Side-chain replacements in a minibinder against DNA polymerase III subunit psi

The target is bacterial DNA polymerase III subunit psi: MLTPEIKTNLILKEIGIKRYSLRTNSDQSLQKKLHLYQKGNILALLENPFRDFNDQYKDLLRAIISSTNLDKGKEINKTITYCSNNELVEEIKDFEKLKLIIFFGKNSFEYNLDCPFIKAPSLNNLANDKNLKKNLWLDIKQNLKID

The starting binder is: DPDVNYTPRQVEMILFLYSMLIMRLKRAIRKTKSKKLKKRLEEELSEAQFQKAVYFFLFAPPVNQ

Computed backbone of the complex, before any changes:
């Protein structure tokens, strides 16, 4: 005669297997990827890796960074995963000699950094709208205090 | 000036001229032996690259038609 405890243990094994799979999926869905591209003193935060851009978007991003006149130096590509804004801030702090950070795309980043930070439209939206380009260029000048 | 309206042909010409200037500056830097002149040429190259980047950023035609 099976006791209630033995029947309960059998049910929990089946539930445990399913819950393990669901927890694995939930853990993956809670993490976000961000692709960091540093050129000189500028850090670009990207929704897609720089190497995956078509030539037009690569050229646009290079032009945006070069328009700061702070693009001389090392070029670093890094992909990170993070769950919170605090983790993102810690990853950004590992980059040396930053003078400007630009996040391209939709974001909810809420923490201030010691380095100037710009929220910019996606590269796709920038490529298709001269007013967005003008606004970004003015934001860059203001944050870098270029007259 | 971001408010200036350049035609696509004007933008193409401006970008071409800066590209040619950049190429000539890079060639001159490779050929010069004077450390002082080389530094001056490198400053001119940086300025030309900066100006080309601003024109391309602000005025290059849209990716999608």
């Amino acid at each position: 005669m099976l006791t209630p405890e033995i029947k309960t243990n059998l049910i929990l094994k089946e539930i445990g297997i399913k819950r393990y799979s669901l927890r694995t999926n939930s853990d993956q869905s809670l993490q976000k990827k961000l692709h960091l591209y540093q050129k000189g003193n500028i850090l670009a935060l990207l929704e897609n890796p720089f190497r995956d851009f078509n030539d037009q978007y690569k050229d646009l991003l290079r032009a945006i960074i070069s328009s700061t006149n702070l693009d001389k130096g090392k070029e670093i590509n890094k992909t990170i995963t993070y769950c919170s804004n605090n983790e993102l801030v810690e990853e950004i702090k590992d980059f040396e000699k930053l003078k400007l950070i630009i996040f391209f795309g939709k974001n909810s980043f809420e923490y201030n950094l010691d380095c100037p930070f710009i929220k910019a439209p996606s590269l796709n939206n920038l490529a298709n709208d001269k007013n967005l380009k003008k606004n970004l260029w003015l934001d860059i000048k203001q944050n870098l205090k270029i007259d | 000036d971001p408010d200036v309206n350049y035609t696509p042909r004007q933008v193409e010409m401006i970008l071409f001229l800066y590209s040619m200037l950049i190429m000539r500056l890079k060639r001159a830097i490779r050929k010069t032996k004077s450390k002082k002149l080389k530094k001056r040429l490198e400053e001119e190259l940086s300025e030309a690259q900066f100006q080309k980047a601003v024109y391309f950023f602000l005025f290059a035609p849209p990716v999608n038609q």

All structures here come from modelling, and their effects on binding are computed rather than measured.

1. Predicted binding after Leu58Phe/Asn64Thr is much weaker. Binder Leu58, in helix 2, originally rests against target Trp137, while loop residue Asn64 has no lasting contact. The mutant cannot be placed reliably. A rigid phenyl ring may fit poorly beside the tryptophan, though either replacement could be responsible. The starting design remains the running best.

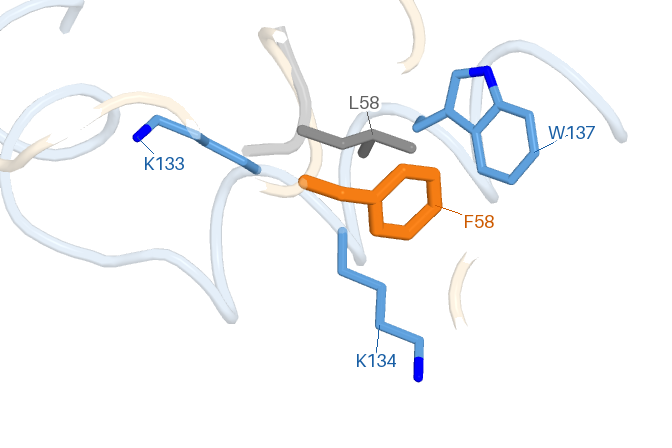
Leu58Phe near target Lys133, Lys134 and Trp137, with the old side chain gray, the new one orange and target residues blue. Each close-up shows one of several predicted models, with close polar atoms joined by dashes; only those that persist from model to model count as bonds in the text.

2. Asp3His/Val54Gln: a far worse binder in the prediction. In the running best, binder loop residue Asp3 forms a salt bridge with target Lys134, and helical Val54 lies against target Ser67 and Trp137. No dependable pose emerges for the mutant. Histidine removes the negative charge and glutamine puts a polar amide beside an aromatic ring, so both are plausible causes.

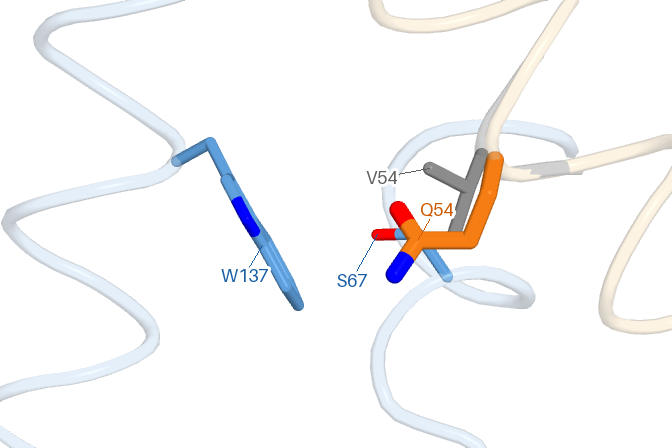
Val54Gln with target Ser67 and Trp137.

3. Against the running best, Phe50Leu/Leu58Glu computes as strongly negative for binding. Binder Phe50, in helix 2, had covered target Ser67 and Asn69, and Leu58 had met target Trp137. The mutant's placement is uncertain. A charged carboxylate is probably a poor substitute for leucine against tryptophan, but Leu50 is not tested alone.

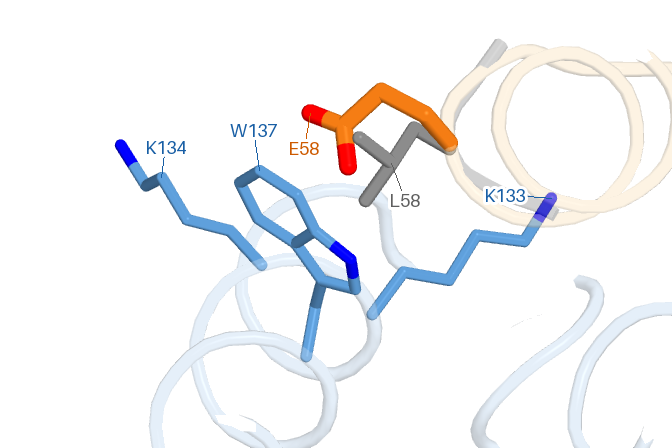
Leu58Glu laid onto the earlier pose, with target Lys133, Lys134 and Trp137.

4. If we introduce Asp3Gln/Ala53Ile, we expect much looser binding. Glutamine cannot keep the salt bridge to target Lys134. Binder Ala53 sits in helix 2 against target Ala63 and Ser66, where branched isoleucine could hold the helices apart. Without a trustworthy pose, both explanations are inferences.

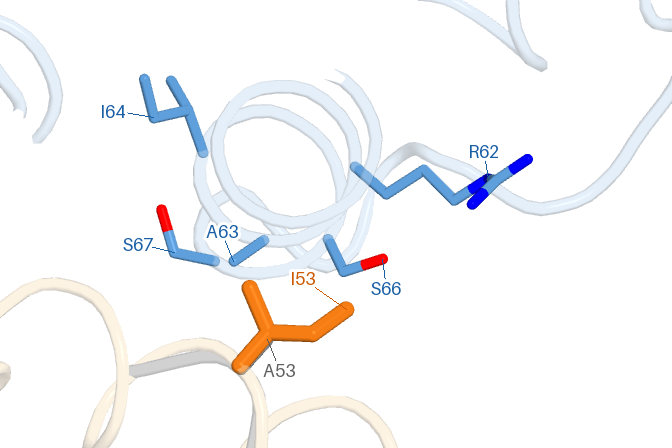
Ala53Ile laid onto the earlier pose, with target Arg62, Ala63, Ile64, Ser66 and Ser67.

5. Modelled binding after Ser46Gln/Phe50Ala is much stronger. At binder position 46 in helix 2, a hydrogen bond to target Lys72 gives way to packing against it. Ala50 keeps target Asn69 but loses Ser67. Meanwhile, binder Ala53 gains target Ser67, and binder Leu58 gains target Lys133. Removing the bulky ring may let the helix settle closer, although Gln46 could contribute. Both replacements enter the running best.

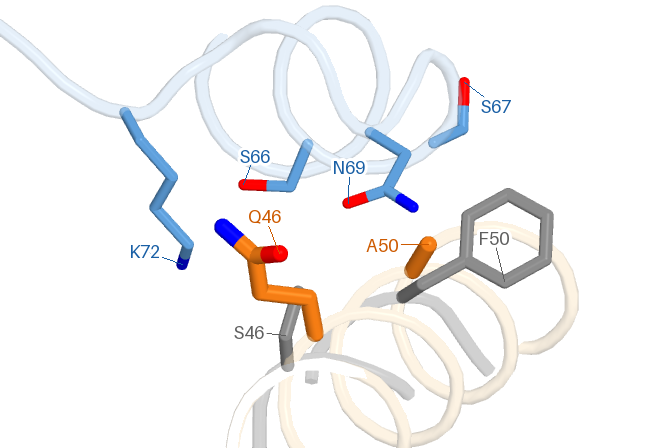
Phe50Ala/Ser46Gln with target Ser66, Ser67, Asn69 and Lys72.

6. Glu47Arg/Ala60Gly: little change in predicted binding. Binder position 47, in helix 2, only grazes target Asn69 with either charge. Loop position 60 likewise just brushes target Lys133, with or without its methyl group. These side chains seem to contribute little, and neither replacement is kept.

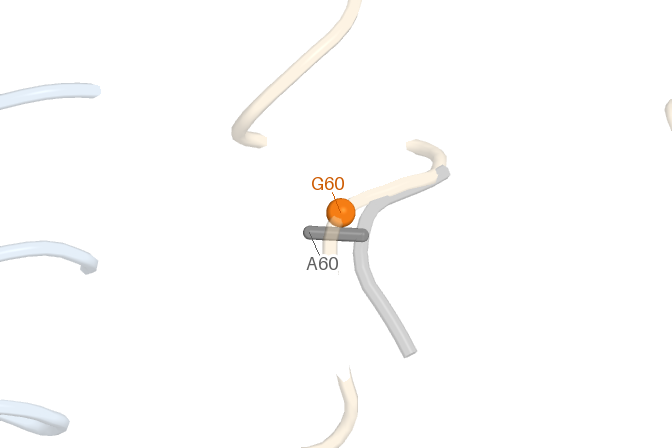
Ala60Gly, with no target residue near enough to draw.

7. Compared with the running best, Gln46Lys/Val63Glu computes as roughly flat for binding. Binder Lys46 lies against target Lys72 as glutamine did, despite their like charges. In the binder's tail loop, Glu63 mostly loses valine's contact with target Gln56, suggesting that this contact is worth little. The running best stands.

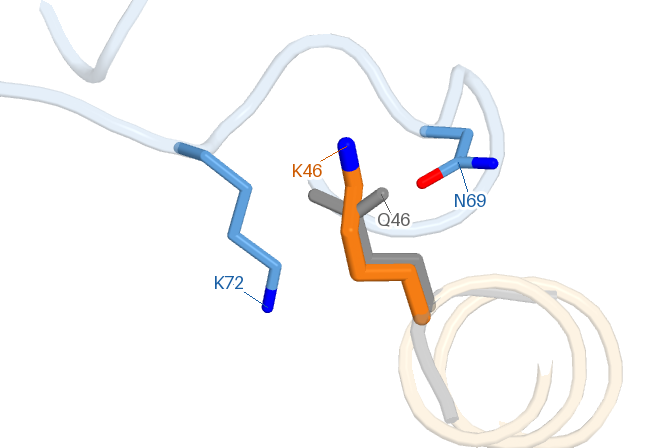
Gln46Lys with target Asn69 and Lys72.

8. With Asp1Glu/Ala50Glu, the model predicts much looser binding. Binder position 1 has no stable contact either way. Glu50 reaches target Ser67 as well as Asn69, and binder Gln46 gains a hydrogen bond to that asparagine. The added contacts do not explain the loss. One possibility is that stripping water from a carboxylate here costs more than they repay.

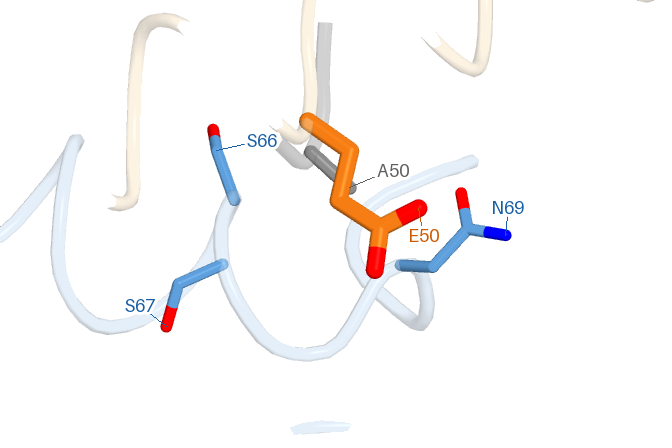
Ala50Glu with target Ser66, Ser67 and Asn69.

9. Computed binding after Val54Ser/Leu58Tyr is much weaker. In the running best, both binder residues press on target Trp137, with Val54 also meeting Ser67 and Leu58 meeting Lys133. The mutant finds no reliable pose. Serine gives up nonpolar surface and tyrosine adds rigid bulk, so either could spoil the fit around the tryptophan.

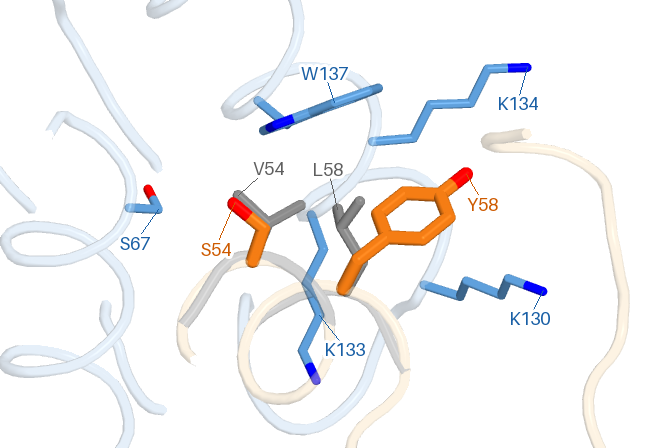
Leu58Tyr/Val54Ser with target Ser67, Lys130, Lys133, Lys134 and Trp137.

10. Asp1Ser/Val63Ile: a better binder, according to the model. Binder position 1 still has no steady partner. Where valine met only target Gln56, binder Ile63 also reaches target Tyr57 and Ala127 and makes a backbone hydrogen bond to target Asn128. The extra carbon probably helps anchor the tail, though Ser1 is not tested separately. Both replacements are carried forward.

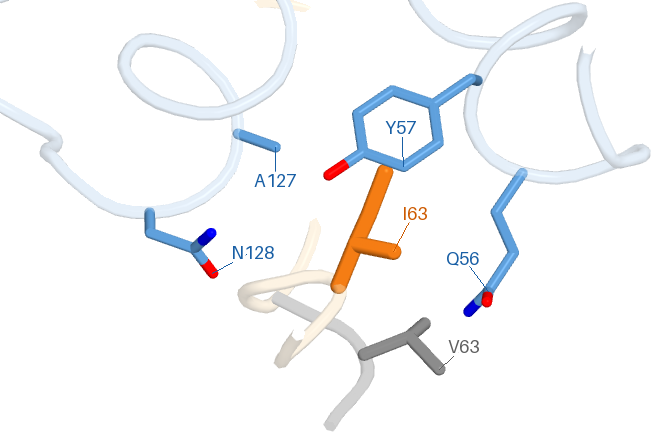
Val63Ile with target Gln56, Tyr57, Ala127 and Asn128.

11. Relative to the running best, Phe57Tyr/Ile63Val computes as strongly negative for binding. Binder Phe57, in helix 2, had nestled among target Ala63, Ile64, Lys133, Leu136 and Trp137, with a backbone hydrogen bond to Lys133. The mutant has no convincing placement. Returning to valine presumably weakens the tail's hold, but earlier designs docked with it. Suspicion therefore falls on tyrosine's hydroxyl, which may lack room or a partner in this largely nonpolar pocket.

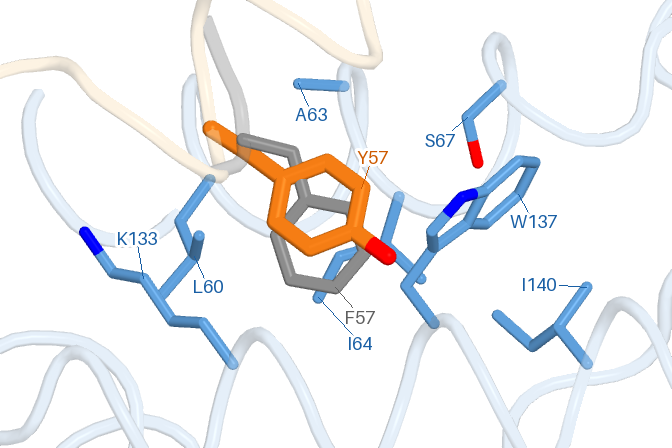
Phe57Tyr with target Leu60, Ala63, Ile64, Ser67, Lys133, Trp137 and Ile140.

12. If we make Ala53Leu/Pro62His, the prediction is much looser binding. Binder Ala53 had fitted against target Ala63, Ser66 and Ser67, and binder loop residue Pro62 against target Asn128. The mutant's pose is unresolved. Leucine may crowd the helices as isoleucine seemed to, while losing proline could make the tail floppier.

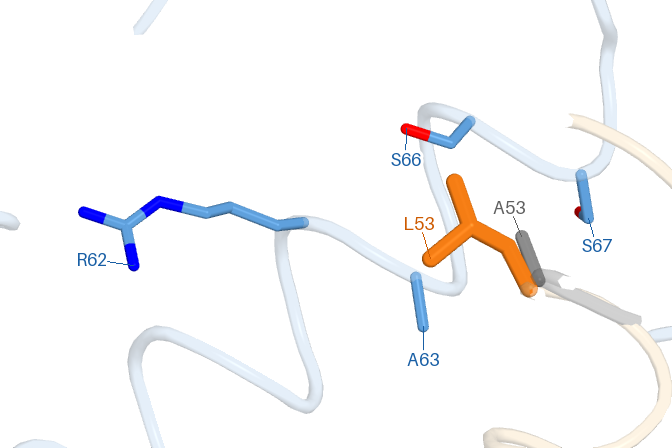
Ala53Leu laid onto the earlier pose, with target Arg62, Ala63, Ser66 and Ser67.

13. Predicted binding after Ala50Ile/Phe56Met is weaker. Binder Ile50 retains target Asn69, which binder Gln46 now packs against and hydrogen-bonds to. In helix 2, binder Phe56 had covered target Asp59 and Ala63, whereas methionine scarcely reaches Ala63. Losing the ring's broad face is a plausible cause, as is added bulk at position 50.

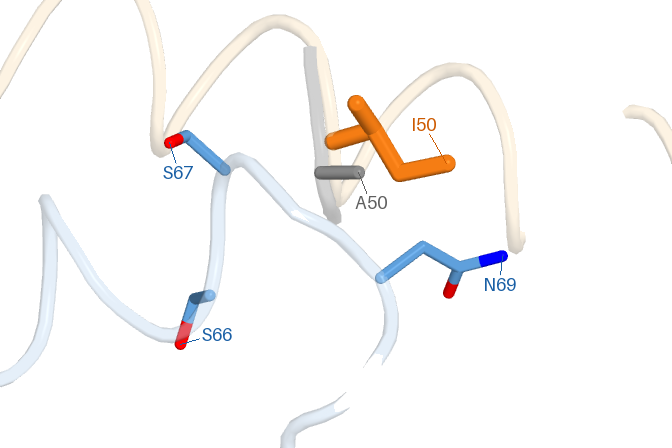
Ala50Ile with target Ser66, Ser67 and Asn69.

14. Ala53Val/Asn64Gln: a far worse predicted binder. In the running best, binder Asn64 makes a backbone hydrogen bond to target Asn128, and Ala53 lies snugly against the target helix. The mutant cannot be positioned with confidence. Every enlargement of Ala53 has ended this way, suggesting that even valine is too big, although each came with another replacement.

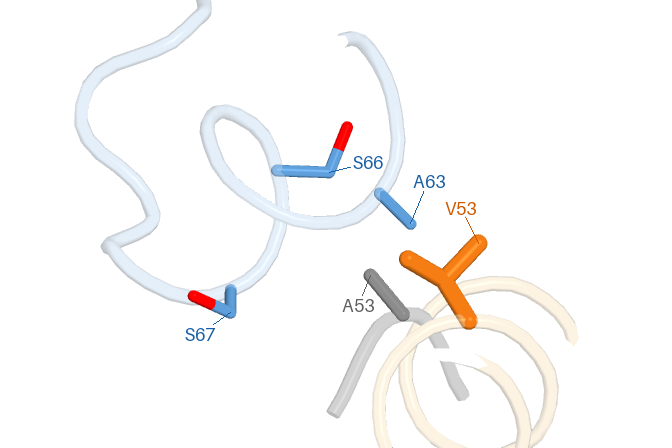
Ala53Val with target Ala63, Ser66 and Ser67.

15. Set against the running best, Ile63Met/Asn64Leu computes as negative for binding. Neither new binder residue holds a steady contact, so the packing on target Gln56, Tyr57 and Ala127 and the backbone hydrogen bonds to target Asn128 are lost. Flexible methionine may seat less well than branched isoleucine, or leucine may alter the loop's shape.

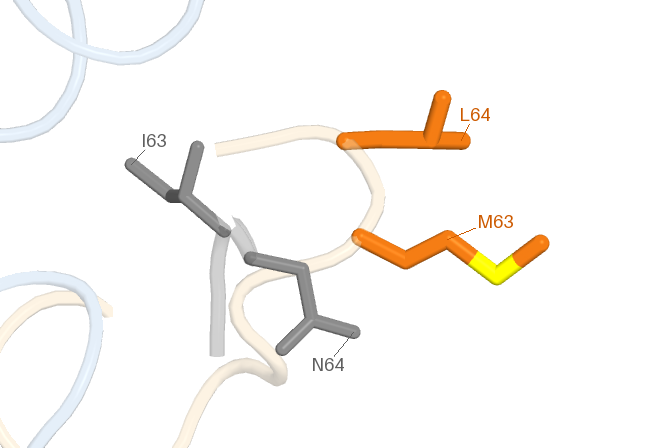
Ile63Met/Asn64Leu, with the old binder laid onto the new pose and no target residue near enough to draw.

16. If we introduce Gln46Gly/Tyr55Phe, we expect tighter binding. Binder Gln46 by now only skims target Asn69 and Lys72, and glycine keeps just the faint Asn69 contact. Binder position 55, in helix 2, has no consistent contact with either ring. Binder Pro2 gains packing on target Lys134, but the local contacts do not explain the improvement. Both replacements are kept.

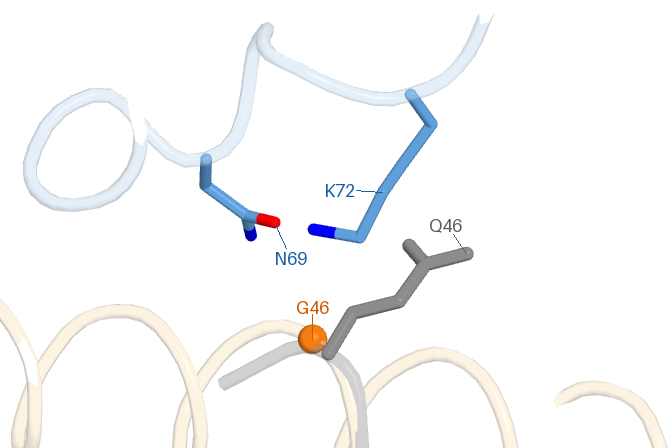
Gln46Gly with target Asn69 and Lys72.

The best design overall carries Asp1Ser/Ser46Gly/Phe50Ala/Tyr55Phe/Val63Ile. It has a confidently modelled interface and is predicted to bind far better than the start.

Its sequence is: SPDVNYTPRQVEMILFLYSMLIMRLKRAIRKTKSKKLKKRLEEELGEAQAQKAVFFFLFAPPINQ

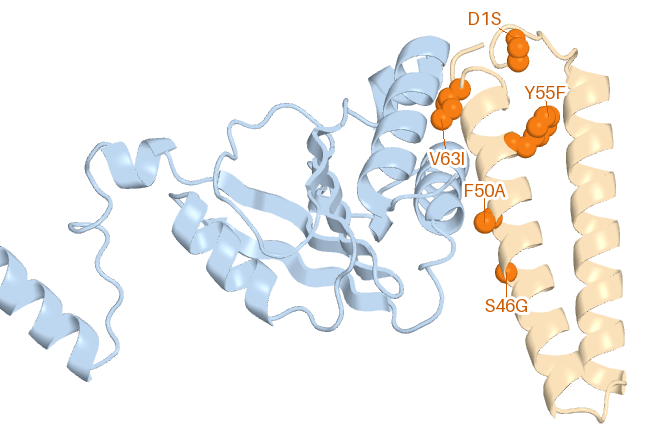
The whole final complex, with the target pale blue, the binder pale orange and side chains that differ from the start as orange spheres.

The predictions favor a closely fitted nonpolar face on the binder's helix 2. Phe57 occupies the pocket formed by target Ile64, Lys133, Leu136 and Trp137, aliphatic Val54 and Leu58 flank the tryptophan, and aromatic Phe56 covers target Asp59 and Ala63. Alanine is favored at binder position 53, against target Ala63, Ser66 and Ser67, and at position 50, beside target Asn69. Position 46 needs no side chain.

Outside the helix, the models favor branched, nonpolar Ile63 against target Gln56, Tyr57 and Ala127. Further support comes from binder Pro2 resting on target Lys134, binder Asn5 hydrogen-bonding to target Lys130, and a backbone hydrogen bond from binder Ala60 to target Lys133.

Since replacements came in pairs, the cautions are inferences. The predictions argue against bulk at binder positions 50 and 53, polar groups at 54, a hydroxyl on the ring at 57, rings or negative charge at 58, and methionine at 56 or 63.